Scientist: A cysteine, the second of an adjacent pair, sits in the middle of this site on a thioredoxin family protein from Synechococcales.

The target sequence is: MRVVQLTLYSRVGCCLCKGLEDKLRDISWQKIHPQLDFSVKNIDGFEVTDDERARFSMEVPVLTLHSTKGSLVELPRVSPRLRGKDLAIWLHKQIQMNIERVN

The starting minibinder, 81 residues long, is: MSYKERFEKLAKKYKNVPASKGIGLAVNEIENAAEYMSIRNLKYMIEYLEDLKEEVKDKPDYVELIEELKELLREIIKRKQ

Computed backbone of the complex, before any changes:
Amino acid sequence: MRVVQLTLYSRVGCCLCKGLEDKLRDISWQKIHPQLDFSVKNIDGFEVTDDERARFSMEVPVLTLHSTKGSLVELPRVSPRLRGKDLAIWLHKQIQMNIERVN
Amino acid sequence: MSYKERFEKLAKKYKNVPASKGIGLAVNEIENAAEYMSIRNLKYMIEYLEDLKEEVKDKPDYVELIEELKELLREIIKRKQ
């Protein structure tokens, strides 16, 4: 019922951002968390508010968890060496730990 | 002696090594943004470069470029501390 947004804030030309994006797109989100919607936002684009840009611009890539009525929760930084099943397990844990707060 | 002069020497030394997708992105980001990156992100960039080295381990020029880039990032970290 409730859709949870996993958002990657990214910048064009950011290698850490692209590396993480590629790994995240390899994850089968419907199998791990059926109500999760994954998207990528360009930190320099019109879809990002000035407040979001001020918070995250110097720290991209940033992963956040958000529901329609909850507060935006910033997830811990993902190690560049984390990938595949280990990344999926880690993300599932982070989502479960934070799901009640995004309400 | 700015890190930009160091970067120009690296670019000249490796101009005949075609950029892979990951290395090309890293070179461009380091050239344009490394001075403004947090120490935390600079350390993550070093980890990212180490991971890329495994992808290109059969290409010595790419491995050497990666090692030079990692050393440049360590120098930048030292100056920020």

How do they meet?

Colleague: The structures and binding effects are all computed, and none has been checked by experiment. That cysteine, target Cys15, lies against binder Leu25, Met45 and Tyr48. The binder's fourth helix supplies most of the interface, reaching target Leu16, Glu59, Val60, Arg77, Pro80 and Arg83.

Scientist: Which way does E29L, in the binder's third helix, shift affinity?

Colleague: Downward, by prediction. Glu29 rests against target Cys14 and hydrogen-bonds to the backbone of Cys15. Leucine's side chain cannot make that bond, which may be why the mutant has no reliable pose.

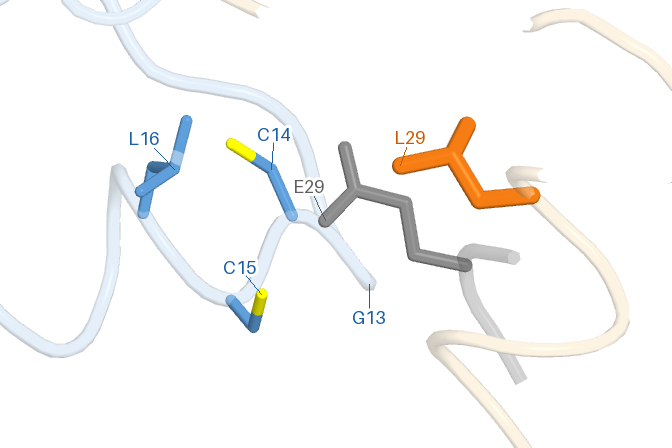
E29L overlaid on the earlier pose, with the old side chain gray, the new one orange, and target Gly13, Cys14, Cys15 and Leu16 blue. Here and below, any dashes link polar atoms that lie close in one sampled model; the text goes by what most predictions agree on, which may be fewer bonds.

Scientist: Would E29G disrupt binding?

Colleague: Yes, predicted binding weakens, and the placement is again uncertain. Since both a hydrophobic side chain and none at all fall short, the carboxylate probably matters here.

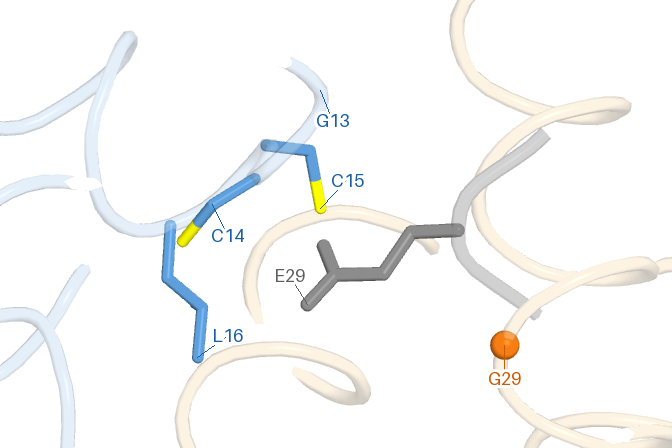
E29G overlaid on the earlier pose, beside target Gly13 through Leu16.

Scientist: Following L25G, in a binder loop, how does the mutant compare with the starting design?

Colleague: It is predicted to bind comparably, so Leu25 stays. Leucine lies against target Cys15 and Lys18, whereas glycine only grazes Cys15. New contacts may compensate, including a hydrogen bond from binder Tyr44 to the backbone of target Val78.

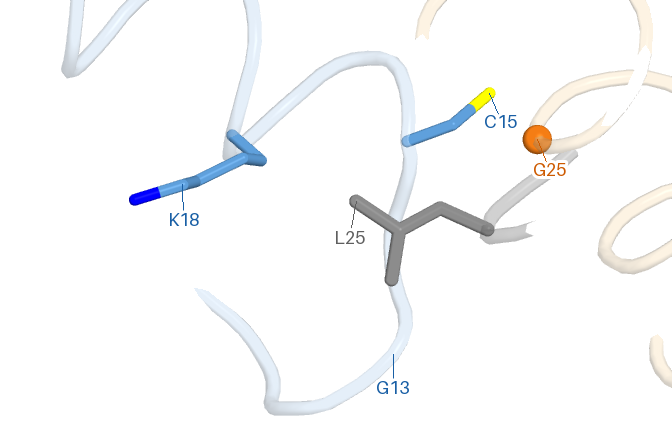
L25G with target Gly13, Cys15 and Lys18.

Scientist: Would Y36E, in the third helix, help or hurt?

Colleague: Neither, really, in the model, and it is not kept. Tyrosine and glutamate both just brush target Met58, so the ring seems to contribute little.

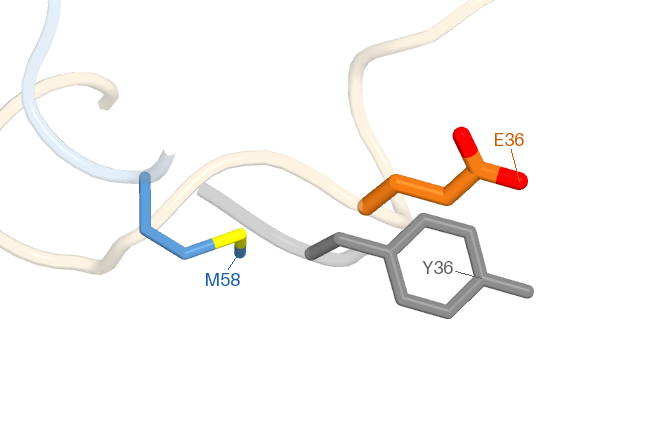
Y36E with target Met58.

Scientist: In which direction does Y36K move affinity?

Colleague: Upward; predicted affinity rises, and this mutant becomes the current lead. Lys36 also only brushes target Met58, but binder Lys21 gains a salt bridge with target Asp22. The contrast with glutamate suggests that charge plays a part, though the local contacts do not explain the gain.

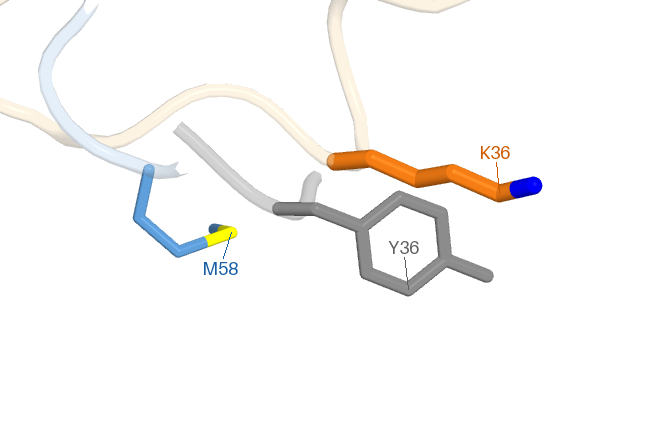
Y36K with target Met58.

Scientist: Does Y44F, in the fourth helix, disturb binding?

Colleague: Yes, binding is expected to weaken. Tyr44 sits against target Leu16, Arg77 and Pro80, and the mutant cannot be placed with confidence. Only the hydroxyl is removed, and it has no clear hydrogen bond to the target in the current lead, so the cause is uncertain.

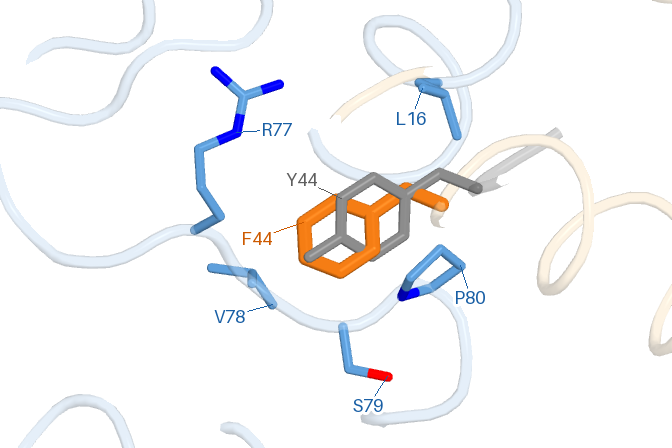
Y44F with target Leu16, Arg77 and Pro80.

Scientist: With D51L, further along that helix, how does the binder compare with the current lead?

Colleague: Its modelled binding is about the same, so Asp51 stays. A salt bridge with target Arg83 gives way to faint contact with Pro80 and Arg81. Salt bridges exposed to water often contribute little, which could explain the tolerance.

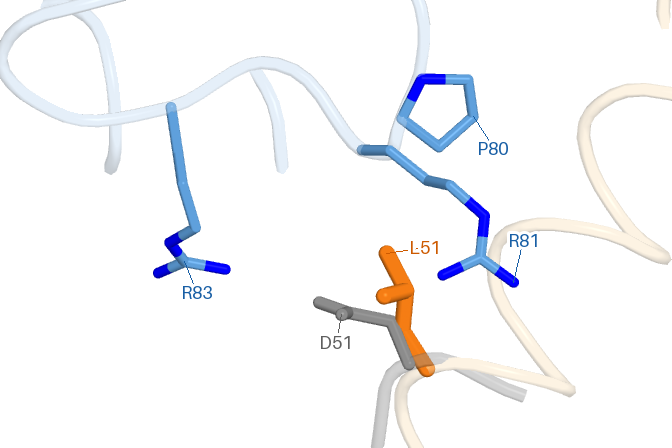
D51L with target Pro80, Arg81 and Arg83.

Scientist: Does E50R, next door, help or hurt?

Colleague: It is predicted to hurt. Glu50 hardly reaches target Arg81, but arginine puts a positive charge near it, plausibly causing repulsion. The salt bridge from binder Lys21 to target Asp22 also disappears.

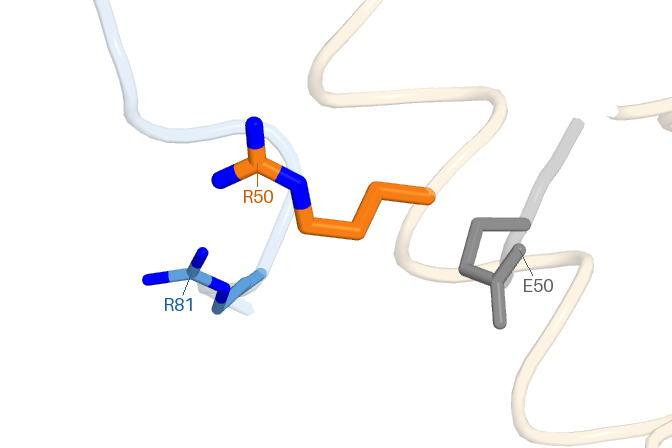
E50R with target Arg81.

Scientist: Where do L25I and N41Q together send affinity?

Colleague: Sharply downward, by prediction, leaving no dependable pose. Binder Asn41 hydrogen-bonds to target Arg77 and the backbone of Val60, and the longer glutamine might misalign those bonds. Isoleucine also changes the shape offered to target Cys15 and Lys18, so neither mutation can be blamed alone.

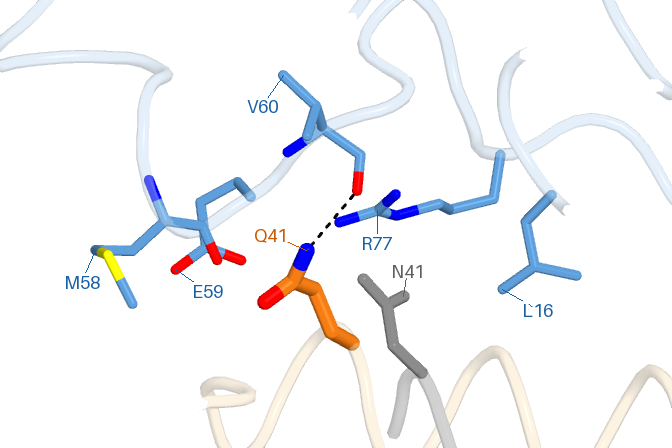
N41Q with target Leu16, Met58, Glu59, Val60 and Arg77.

Scientist: Would E55L, in the fourth helix, disrupt binding?

Colleague: Yes, computed binding is weaker. Glu55 skims target Arg83, while leucine makes no lasting contact, and binder Tyr44 loses its packing against target Leu16 and Pro80. A negative charge may be useful near this arginine-rich stretch even without a salt bridge.

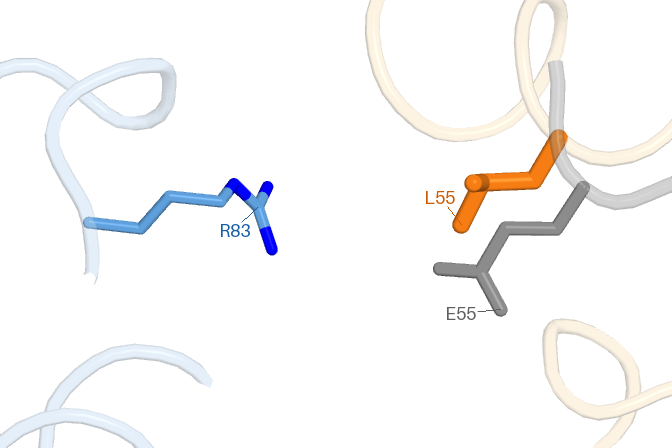
E55L with target Arg83.

Scientist: After A26V and E55W, how does the mutant stand against the current lead?

Colleague: It is predicted to bind far worse, with no trustworthy placement. Binder Ala26, in a loop, lightly touches target Cys15, as Glu55 does target Arg83. Added bulk or lost charge could be responsible, but the two mutations are not separated.

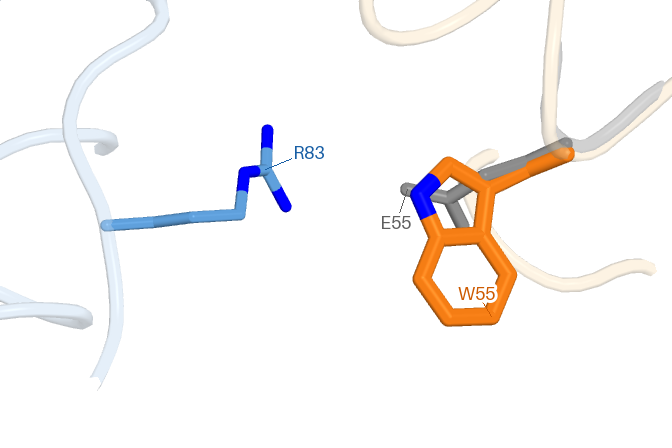
E55W overlaid on the earlier pose, beside target Arg83.

Scientist: Is L25W a help or a hindrance?

Colleague: A hindrance, in the model, and the pose becomes uncertain. The space Leu25 occupies against target Cys15 and Lys18 tolerates glycine but may be too tight for an indole ring.

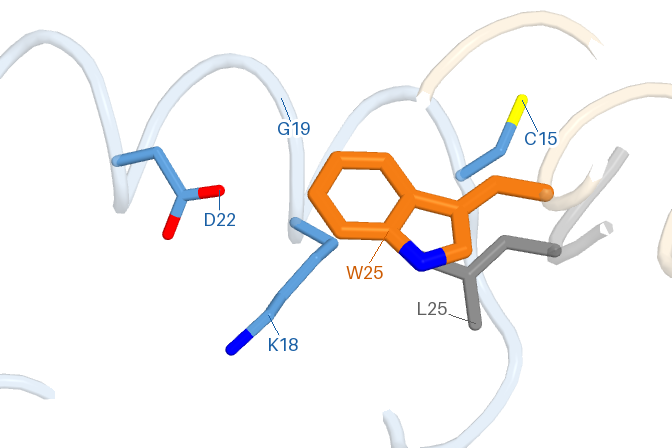
L25W with target Cys15, Lys18, Gly19 and Asp22.

Scientist: Which way does E47K, in the fourth helix, push affinity?

Colleague: Downward; affinity is expected to drop, and no clear pose emerges. Glu47 sits at the edge of target Ser79, Pro80 and Arg81. As with E50R, a positive charge near Arg81 is probably unwelcome.

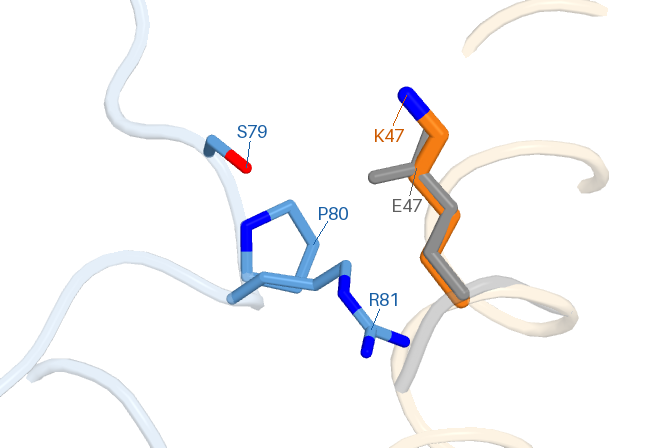
E47K overlaid on the earlier pose, beside target Ser79, Pro80 and Arg81.

Scientist: Would A26E combined with Y44F disrupt binding?

Colleague: No, the pair enhances predicted binding, and both join Y36K in the current lead. The binder shifts, bringing its Ala33 against target Arg11, Gly13 and Cys14 while giving up the salt bridge to target Asp22. Phe44 keeps only the packing against target Arg77, and Glu26 has no stable contact where alanine grazed target Cys15. Because Y44F alone is unfavorable, A26E appears to make the difference in its company, perhaps by favoring the new pose.

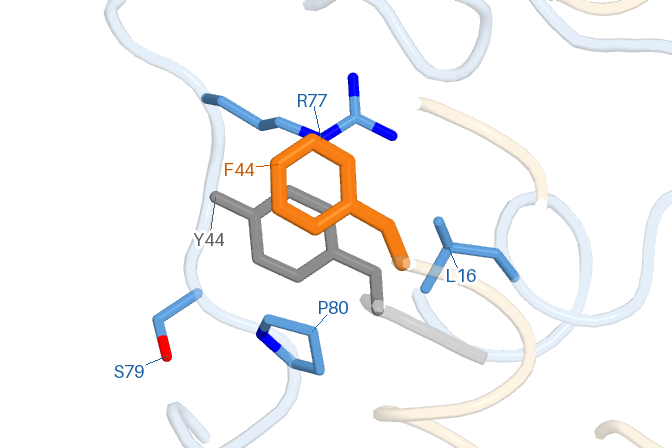
Y44F with target Leu16, Arg77, Ser79 and Pro80.

Scientist: Following L25A, how does the binder compare with this lead?

Colleague: Its predicted binding is far worse, and its position is unresolved. In the shifted pose Leu25 lies on target Gly13, which alanine may be too short to reach. The earlier tolerance of glycine belongs to a different pose, so the leucine seems to have taken on a new role.

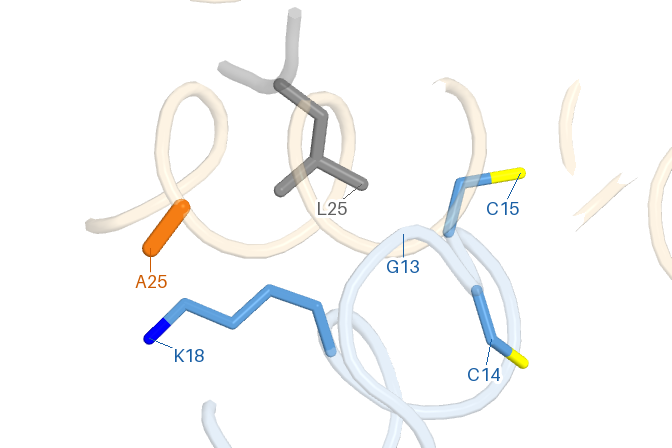
L25A overlaid on the earlier pose, beside target Gly13, Cys14, Cys15 and Lys18.

Scientist: Would D51L help or hurt in this background?

Colleague: Help, according to the prediction, and it is carried forward. Asp51 now has its salt bridge with target Arg81, and leucine trades that for packing against both Pro80 and Arg81. The proline ring and the arginine's carbon chain offer nonpolar surface, which the shift apparently puts within reach of a previously neutral mutation.

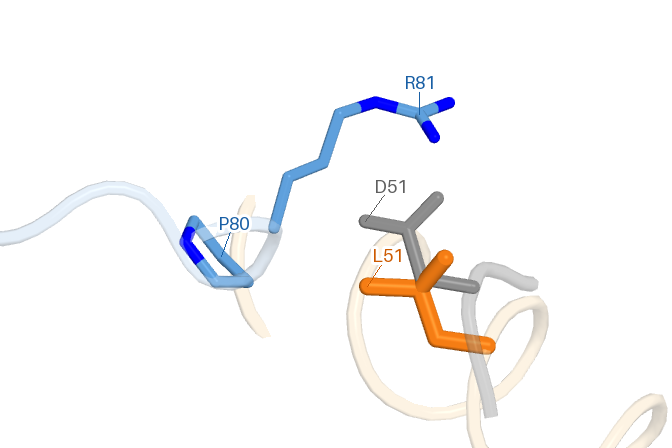
D51L with target Pro80 and Arg81.

Scientist: How does R40I, in the fourth helix, shift affinity?

Colleague: Upward, by prediction, making this the current lead. Arg40 forms a salt bridge with target Glu59 but sits close to target Arg77, while isoleucine has no consistent contact. Binder Asn41 now hydrogen-bonds to Glu59 in place of binder Ser38 and releases the backbone of target Val60, and binder Glu26 meets target Val12. Relief of charge repulsion and this rearrangement may outweigh the lost bridge.

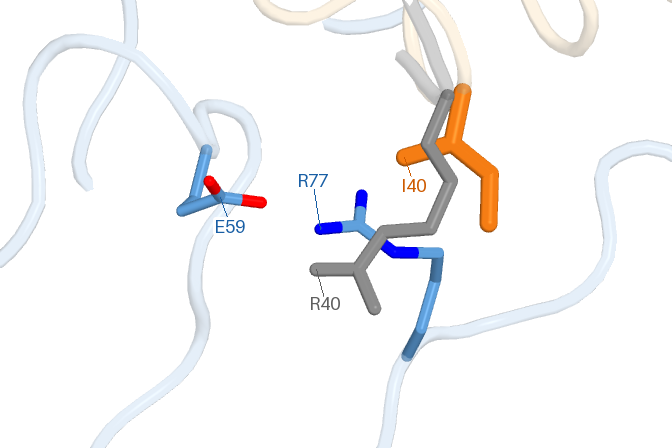
R40I with target Glu59 and Arg77.

Scientist: Do M37L and I40R together disturb binding?

Colleague: Yes, severely in the model, with no convincing pose. I40R undoes the preceding gain, but the larger fall suggests that M37L costs something too. Binder Met37 reaches from a loop to target Cys14 and Val60, where branched leucine may fit less well than flexible methionine.

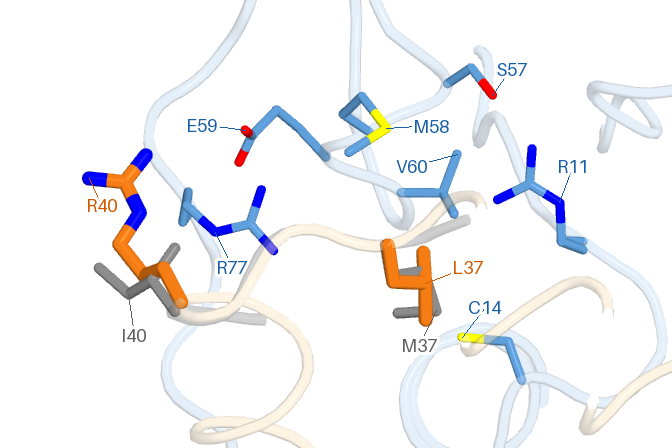
M37L and I40R with target Arg11, Cys14, Glu59, Val60 and Arg77.

Scientist: With A33G, in the third helix, how does the mutant compare with the current lead?

Colleague: It is expected to bind far worse. Ala33 nestles against target Arg11 and Gly13, while glycine holds no regular contact. The pose moves, and binder Glu26 and Glu29 leave target Val12 for Cys15. The methyl group probably helps seat the binder, and glycine may also loosen the helix.

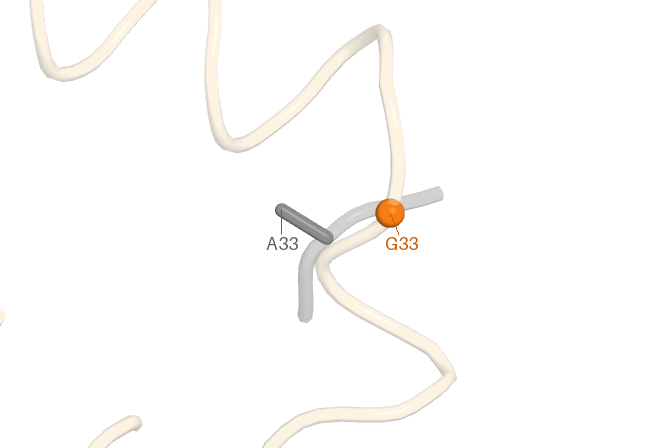
A33G with the old binder overlaid on the new pose and no target residue close enough to draw.

Scientist: Which design comes out best overall?

Colleague: The one carrying A26E, Y36K, R40I, Y44F and D51L, which is predicted to bind far better than the start and has a confidently modelled interface.

Its sequence is: MSYKERFEKLAKKYKNVPASKGIGLEVNEIENAAEKMSIINLKFMIEYLELLKEEVKDKPDYVELIEELKELLREIIKRKQ

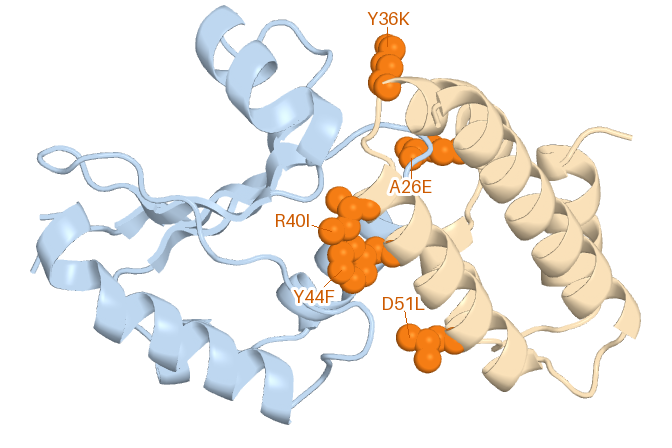
The whole final complex, with the target pale blue, the binder pale orange and the side chains that differ from the start as orange spheres.

Scientist: What does this target want from a binder?

Colleague: The predictions favor nonpolar cover over the cysteine pair and its surroundings. Binder Met37 meets target Cys14 and Val60, and binder Met45, Tyr48 and Leu49 gather around target Cys15. Binder Phe44 and Leu51 extend that cover over target Pro80, though both are favored only in designs with the shifted pose. That pose also seems to need the small Ala33 against target Arg11 and Gly13, and leucine at binder position 25.

Among polar contacts, the favored design has binder Ser38 and Asn41 hydrogen-bonding to the backbone of target Met58, with Asn41 also engaging target Glu59 and Arg77. Binder Lys36 pairs with target Asp44, despite lying near target Arg11, and binder Glu47 pairs with target Arg81.

The predictions argue against positive charges facing target Arg77 and Arg81, against replacing the binder's glutamates at 29, 47, 50 and 55, and against trimming Leu25 or Ala33 in the final pose. They also favor revisiting a mutation once the pose changes, because the same side chain can then meet a different surface.